# Side-chain replacements in a nanobody designed against SixA

The starting design is a nanobody (VHH) modelled against a largely helical face of the bacterial phosphohistidine phosphatase SixA. Residues are numbered sequentially along each chain, not by an antibody convention.

Target sequence: MKLLIIRHADALDIDGNSIRTDFERPLSEKGIKQSIRLRKSLENAHLMPEIVLSSPLIRTSQTSKLVFPDIFSQNKSYFERSKLQPGAYPEIICKIIKEFNPKSAAFVGHMPDVGVFVSWLIGASGANIEMEKCGAAFIEFNGFPRQGTGSLRWLVGPQWKYR

Starting nanobody: QVQLQESGGGLVQAGGSLRLSCAVSGITFSSSTMYWYRQAPGKQRELVAIIFPKSITMYADSAKGRFTISRDNTKNTVYLQMDNLKPEDTAVYYCNAEYRYEPYWGQGTQVTVSS

Structure prediction before any mutation:
Amino acid sequence: MKLLIIRHADALDIDGNSIRTDFERPLSEKGIKQSIRLRKSLENAHLMPEIVLSSPLIRTSQTSKLVFPDIFSQNKSYFERSKLQPGAYPEIICKIIKEFNPKSAAFVGHMPDVGVFVSWLIGASGANIEMEKCGAAFIEFNGFPRQGTGSLRWLVGPQWKYR
Amino acid sequence: QVQLQESGGGLVQAGGSLRLSCAVSGITFSSSTMYWYRQAPGKQRELVAIIFPKSITMYADSAKGRFTISRDNTKNTVYLQMDNLKPEDTAVYYCNAEYRYEPYWGQGTQVTVSS
Repeated sequence: MKLLIIRHADALDIDGNSIRTDFERPLSEKGIKQSIRLRKSLENAHLMPEIVLSSPLIRTSQTSKLVFPDIFSQNKSYFERSKLQPGAYPEIICKIIKEFNPKSAAFVGHMPDVGVFVSWLIGASGANIEMEKCGAAFIEFNGFPRQGTGSLRWLVGPQWKYR
Repeated sequence: QVQLQESGGGLVQAGGSLRLSCAVSGITFSSSTMYWYRQAPGKQRELVAIIFPKSITMYADSAKGRFTISRDNTKNTVYLQMDNLKPEDTAVYYCNAEYRYEPYWGQGTQVTVSS
């Protein structure tokens, strides 16, 4: 199975006007550019997934749409789950992925959740995996994702370009 | 040479409506992603709406339920229908095209909503 793990792109802060809660924080112009760049790299690498799983927060949903726009034109390939909000732990993320039995998936979430999940998948005992906003990890499995069974193919930040 | 020309801005009373247009040349418009941004004085430029090539849309929370983005691929034009306008919507509105992953900007059109 092929799995992409993505941290949401750069987001605007709470401003007390139109952005009143953390849930509502939208992507910044910088975050939109980061998302477009990641989409380009993933399209060029032929790594567009069968399904996208996202935290329901606005910044993760917007990142998902910008990186994977064709998923939204296909019937029911994009899913939000309340259990993927900040505080998501590896076992619940993995359980949600298994419900779809996909050949490939992307998870769009938050730090530290995404870093902890990468560490857990590759068999590291609490490794400090720093994932930048709009950063991505690509992990492969011989079967379904389980603790310690993942092969980390790469981990990239938003400044990386696939040519 | 990619060119974007916004039009349809102006002065309107609160509660009123405006329709912005952006005519685009120099790209394959049907394969572009089109954006509306706005910038009020002293504020950061913020996203208002997106329309993707297959007409999938995304809206900022401030625009949901009041604004509608649409496209006409036969006229190479993107629209922003703005209803129930509020003084807080006063800004310069910018059209932006993403073509082959690169952004192209229009010059902007002023929208002023009076109370």

In the nanobody's framework, Tyr37 and Leu47 rest on target Ile32, Arg45 forms a salt bridge with target Glu29, and Asp61 lies near the like-charged target Glu24. CDR2 covers the stretch of SixA from Gln62 to Ser73, while CDR3 reaches its Ile36, Arg39, Lys40 and Glu43.

All structures and outcomes here are computed rather than measured, with binding predicted from a model's assessment of the interface. Each mutant is made from, and compared with, the working design, meaning the best one so far.

## Lys54 to Tyr

Lys54, in CDR2, forms a salt bridge with target Asp70. Replacing it with tyrosine is predicted to diminish binding sharply, and the model cannot place the mutant reliably. The likely cause is the loss of the positive charge that complements the aspartate.

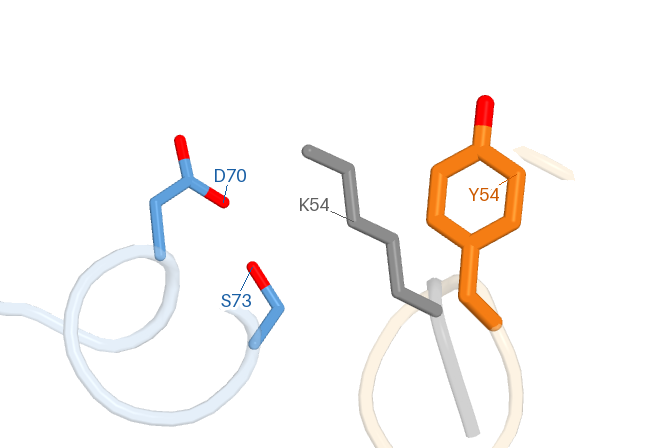
Lys54 to Tyr, overlaid on the earlier pose near target Asp70 and Ser73, with the old side chain gray, the new one orange and target residues blue. In every panel, a dashed line is a polar contact in that particular model; the description keeps to bonds found in a majority of the models.

## Tyr101 to Phe

In CDR3, Tyr101 lies against target Ile36 and Lys40 and hydrogen-bonds to Glu43. With phenylalanine, computed binding goes down steeply and no dependable pose emerges. Only the hydroxyl has been removed, which suggests that its bond to Glu43 helps anchor the loop.

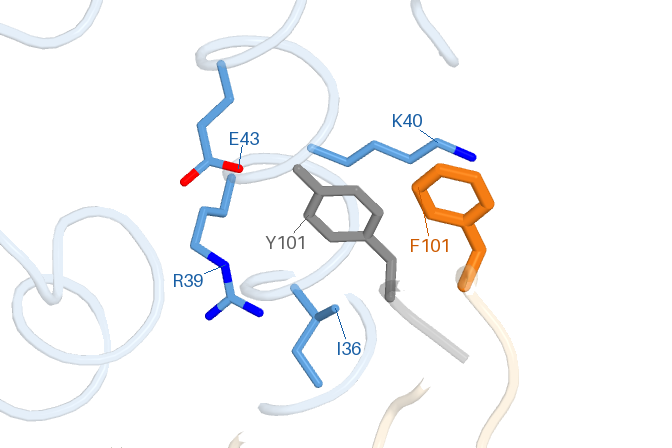
Tyr101 to Phe on the earlier pose, with target Ile36, Arg39, Lys40 and Glu43.

## Tyr101 to Asp

Aspartate next replaces the same tyrosine, with its ring packing and its bond to target Glu43. This mutant is predicted to bind far worse, and its placement is uncertain. Although target Lys40 is nearby, a short carboxylate probably cannot substitute for the ring and may repel Glu43.

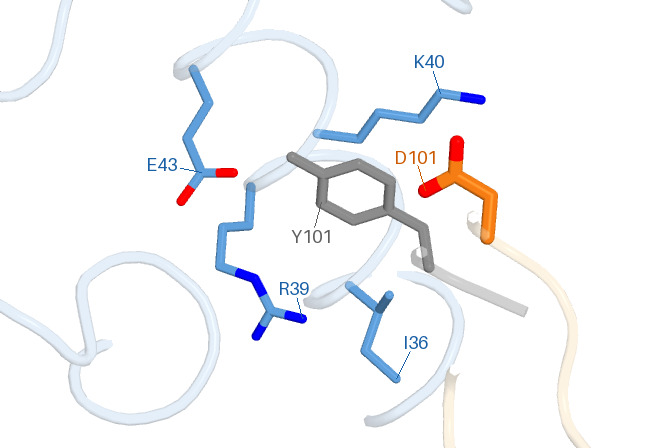
Tyr101 to Asp on the earlier pose, with target Ile36, Arg39, Lys40 and Glu43.

## Tyr35 to Glu

Tyr35, in CDR1, only grazes target Ile32, Ile36 and Leu66. The glutamate mutant is much less likely to bind, by the model, and lacks a convincing pose. A charge plausibly suits these hydrophobic neighbours poorly, and the ring may matter more than its light contacts imply.

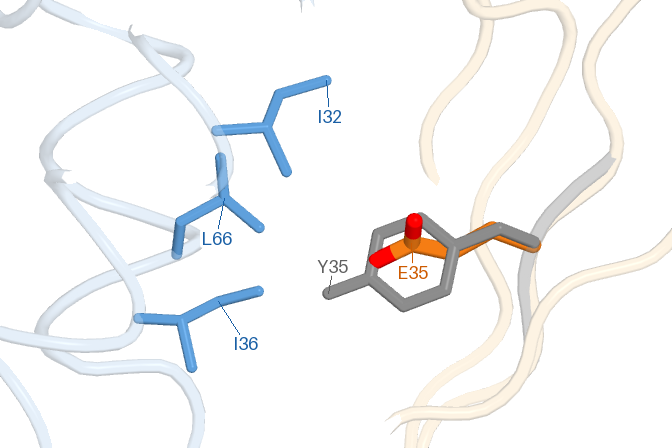
Tyr35 to Glu on the earlier pose, with target Ile32, Ile36 and Leu66.

## Ile50 to Asp

Ile50, in CDR2, sits against target Leu66. Aspartate here is predicted to diminish binding greatly, leaving the orientation unresolved. The replacement presumably spoils a close hydrophobic fit and strands a charge beside the leucine.

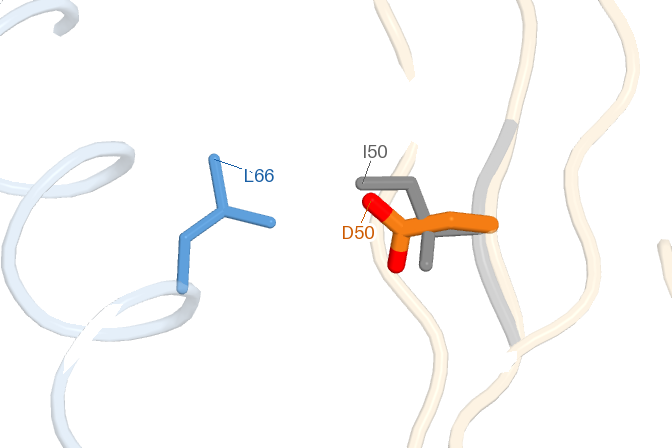
Ile50 to Asp on the earlier pose, with target Leu66.

## Tyr101 to Gly

Glycine removes the entire side chain that meets target Ile36, Lys40 and Glu43. Computed binding goes down. The nanobody adopts a different pose, in which Gly101 merely brushes target Phe23, Glu24 and Ile58. The smaller penalty than with phenylalanine or aspartate may therefore reflect another arrangement, rather than tolerance at the original site.

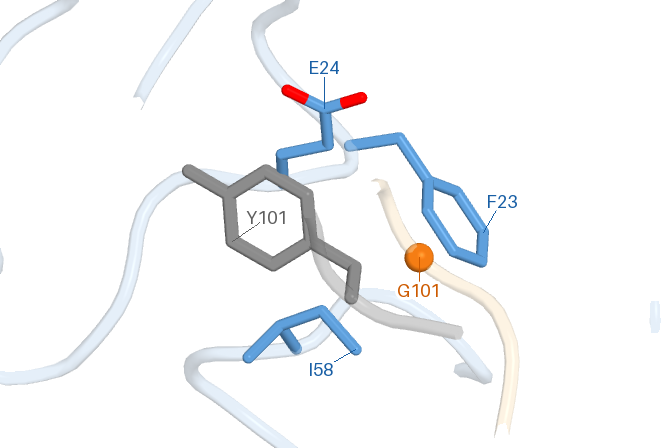
Tyr101 to Gly, with the old binder overlaid on the new pose near target Phe23, Glu24 and Ile58.

## Phe52 to Gln

The ring of Phe52, in CDR2, contacts target Lys65, Leu66 and Pro69. With glutamine, the nanobody is predicted to bind far worse and has no well-defined position. A flexible amide seems a poor substitute for a broad nonpolar surface here.

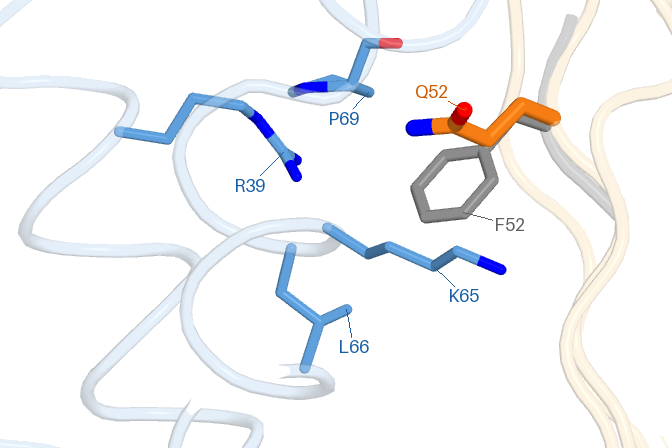
Phe52 to Gln on the earlier pose, with target Arg39, Lys65, Leu66 and Pro69.

## Thr57 to Ser

Thr57, in CDR2, makes a backbone hydrogen bond to target Lys65. Serine leaves predicted binding essentially unchanged. Ser57 has no persistent target contact and Phe52 leaves target Leu66, while framework Trp105 meets target Glu29. These shifts may offset one another, and Thr57 is retained.

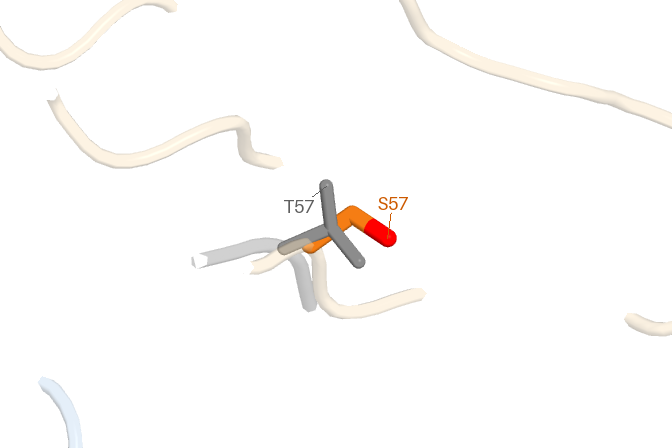
Thr57 to Ser, with no target residue close enough to be drawn.

## Ile56 to Phe

Ile56, also in CDR2, touches target Phe72 and Ser73. The phenylalanine mutant is about as likely to bind, by the model, and is not adopted. The new ring contacts only Phe72. Nanobody Gln44 and Trp105 reach target Leu12 and Glu29, respectively, but Phe52 loses Leu66 and Thr57 loses its bond to Lys65. Extra bulk appears to bring no net benefit.

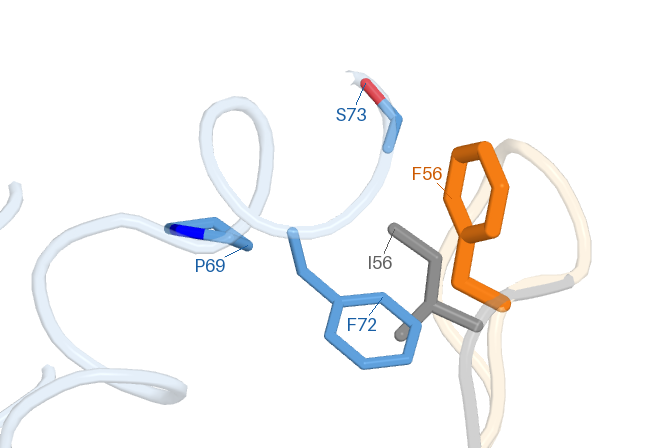
Ile56 to Phe, with target Pro69, Phe72 and Ser73.

## Tyr35 to Met

Methionine now replaces the tyrosine that lightly touches target Ile32, Ile36 and Leu66. Computed binding drops heavily, and the model settles on no pose. Since glutamate fares similarly, hydrophobicity alone seems insufficient. The ring may support neighbouring nanobody residues, though the contacts do not establish this.

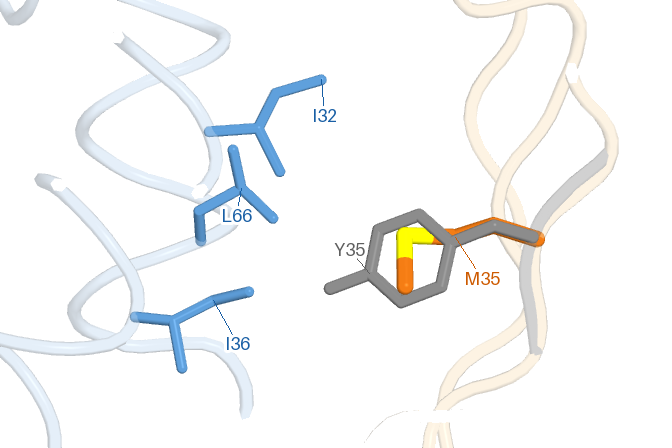
Tyr35 to Met on the earlier pose, with target Ile32, Ile36 and Leu66.

## Glu98 to Asp

Glu98, in CDR3, lies along target Ile36 and forms a salt bridge with Arg39. Shortening it to aspartate is predicted to diminish binding severely, with no trustworthy pose. The charge is preserved, so the side chain's reach probably matters.

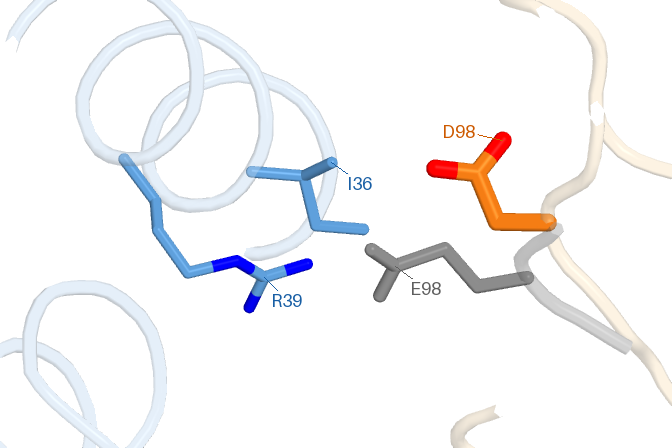
Glu98 to Asp on the earlier pose, with target Ile36 and Arg39.

## Ser55 to Gly

Ser55, in CDR2, has no lasting contact with SixA. Glycine is predicted to boost binding, and this mutant becomes the working design. Gly55 makes no steady contact either, so contacts do not explain the gain. Its backbone freedom may ease the turn beside Lys54.

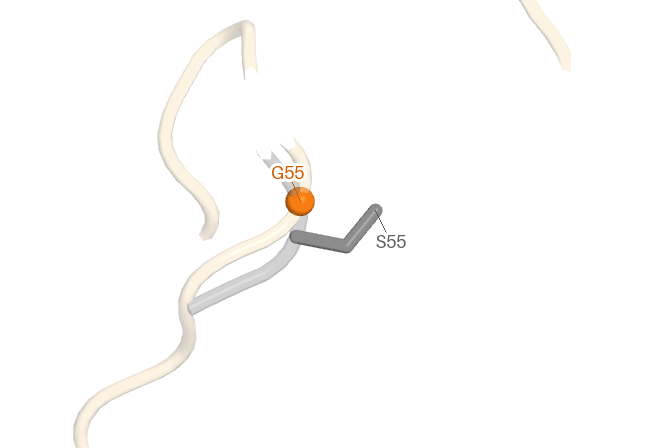
Ser55 to Gly, with no target residue close enough to be drawn.

## Ile56 to Asn

With Gly55 in place, asparagine replaces the isoleucine lying against target Phe72 and Ser73. Computed binding goes up, and the replacement is carried forward. Asn56 keeps the contact with Ser73. A small polar group may suit this spot better than isoleucine or phenylalanine, although phenylalanine was tried only alongside Ser55.

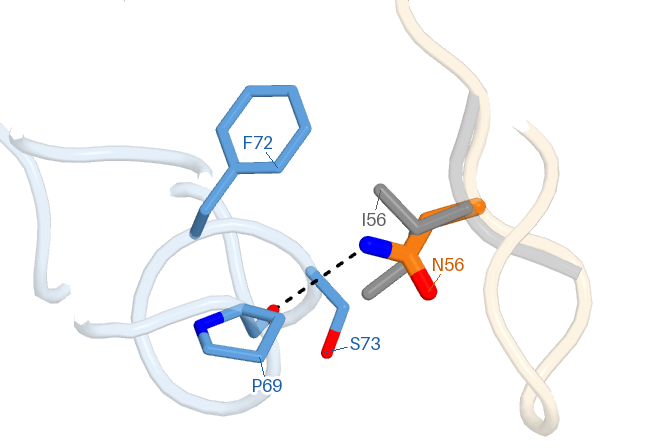
Ile56 to Asn, with target Pro69, Phe72 and Ser73.

## Phe52 to Val

In the current working design, Phe52 rests on target Pro69. The valine mutant is far less likely to bind, by the model. Val52 makes no stable contact, Lys54 loses its salt bridge to target Asp70, and Met58 leaves target Gln62, although Gln44 gains target Leu12. Valine is probably too short to keep CDR2 seated.

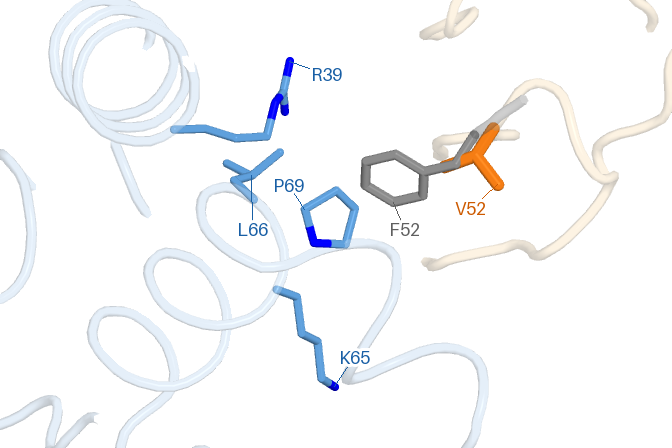
Phe52 to Val, with target Arg39, Lys65, Leu66 and Pro69.

## Pro103 to Leu

Pro103, in CDR3, does not consistently touch the target. With leucine, the nanobody is predicted to bind better, and the working design takes up the replacement. Leu103 packs against target Lys33 and Ile36, probably extending the hydrophobic interface over the isoleucine and the lysine's aliphatic stem.

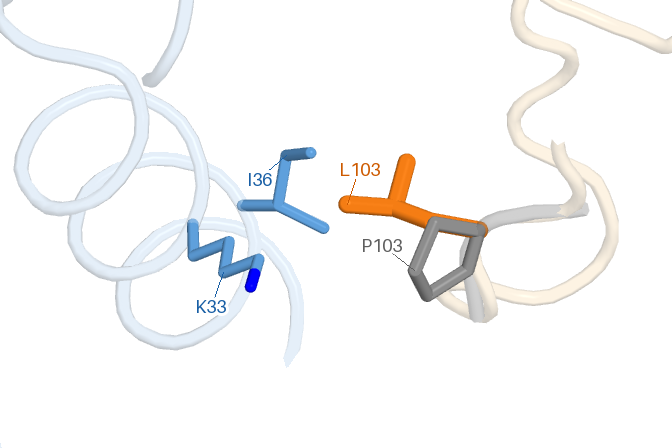
Pro103 to Leu, with target Lys33 and Ile36.

## Phe52 to Leu

Phe52 now contacts target Pro69 and Phe72. Leucine in its place is predicted to diminish binding. Leu52 keeps both contacts and nanobody Glu46 gains a hydrogen bond to target Ser18, but the bridge from Lys54 to target Asp70 disappears. Leucine seems to fill the site better than valine or glutamine without positioning the loop as the ring does.

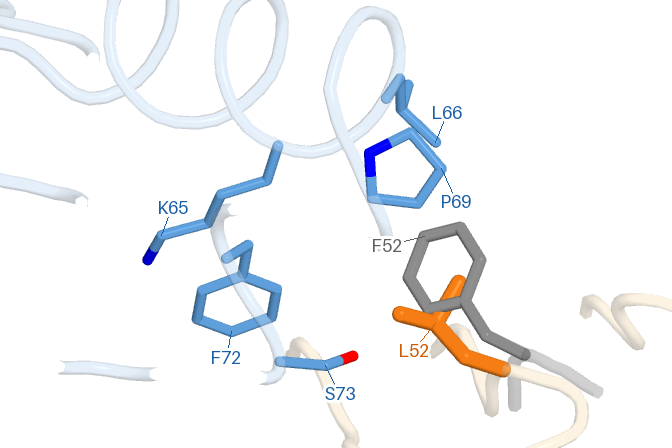
Phe52 to Leu, with target Lys65, Leu66, Pro69, Phe72 and Ser73.

## Met58 to Arg

Met58, in CDR2, lies against target Gln62 and Lys65. With arginine, computed binding goes down markedly. Arg58 still touches Lys65 but brings a like charge close to it. Nanobody Phe52 and Asn56 both lose target Phe72, while Tyr35 gains target Leu66. Repulsion plausibly displaces the loop.

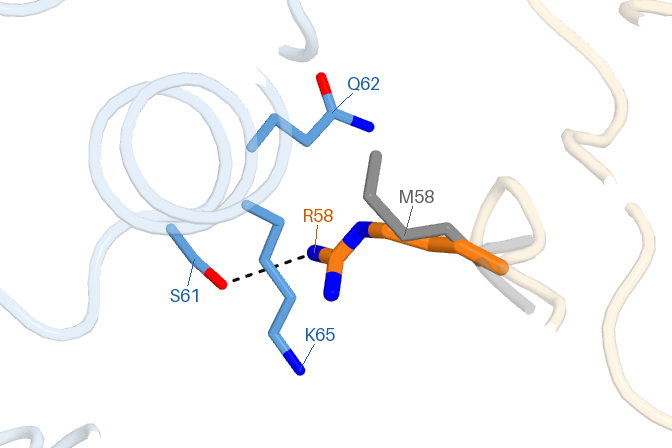
Met58 to Arg, with target Ser61, Gln62 and Lys65.

## Ile50 to Tyr

Tyrosine replaces the isoleucine that rests on target Leu66. The mutant is predicted to bind far worse, even though Tyr50 keeps that contact and Tyr35 also packs against Leu66. The contacts do not account for the decline. Taken with the aspartate result, it suggests a preference for a compact hydrophobic side chain.

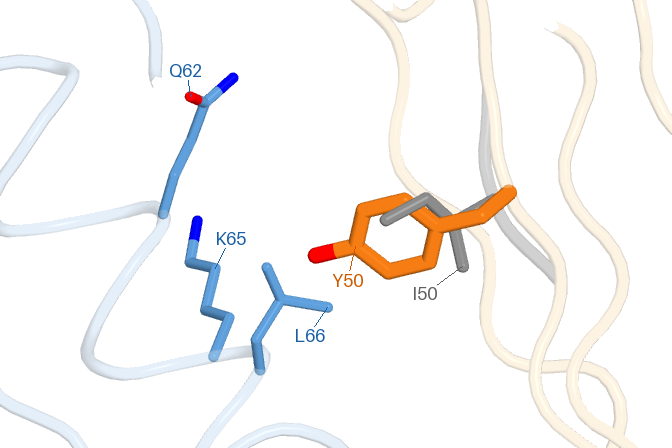
Ile50 to Tyr, with target Gln62, Lys65 and Leu66.

## Ser55 to Gly, Ile56 to Asn and Pro103 to Leu together

The best design overall carries these three replacements. It is predicted to bind far better than the starting nanobody, and its interface is modelled with confidence.

Final nanobody: QVQLQESGGGLVQAGGSLRLSCAVSGITFSSSTMYWYRQAPGKQRELVAIIFPKGNTMYADSAKGRFTISRDNTKNTVYLQMDNLKPEDTAVYYCNAEYRYELYWGQGTQVTVSS

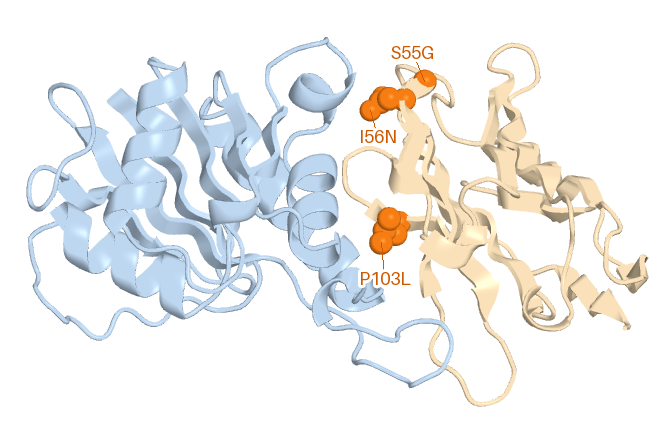
The whole final complex, with SixA pale blue, the nanobody pale orange and side chains that differ from the start as orange spheres.

The predictions favor a binder that covers SixA's hydrophobic residues with closely fitting side chains. Nanobody Tyr35 sits on target Ile32, alongside the untested Tyr37 and Leu47. Target Leu66 suits a compact isoleucine at position 50, Pro69 and Phe72 suit an aromatic ring at 52, and Lys33 and Ile36 suit leucine at 103. Neutral methionine at 58 lies along target Gln62 and Lys65.

Around this packing, the model prefers polar partners with the right charge and reach: Lys54 for target Asp70, Glu98 for target Arg39, and the hydroxyl of Tyr101 for target Glu43. Nanobody Arg45 also pairs with target Glu29, though it was never varied. Within CDR2, glycine at 55 and a small polar residue at 56 are favored.

The predictions argue against acidic residues beside the hydrophobic patch, a positive charge next to target Lys65, and a bulky ring at position 50. They also discourage giving up the rings at 35 and 52, shortening Glu98, or removing the charge of Lys54 or the hydroxyl of Tyr101.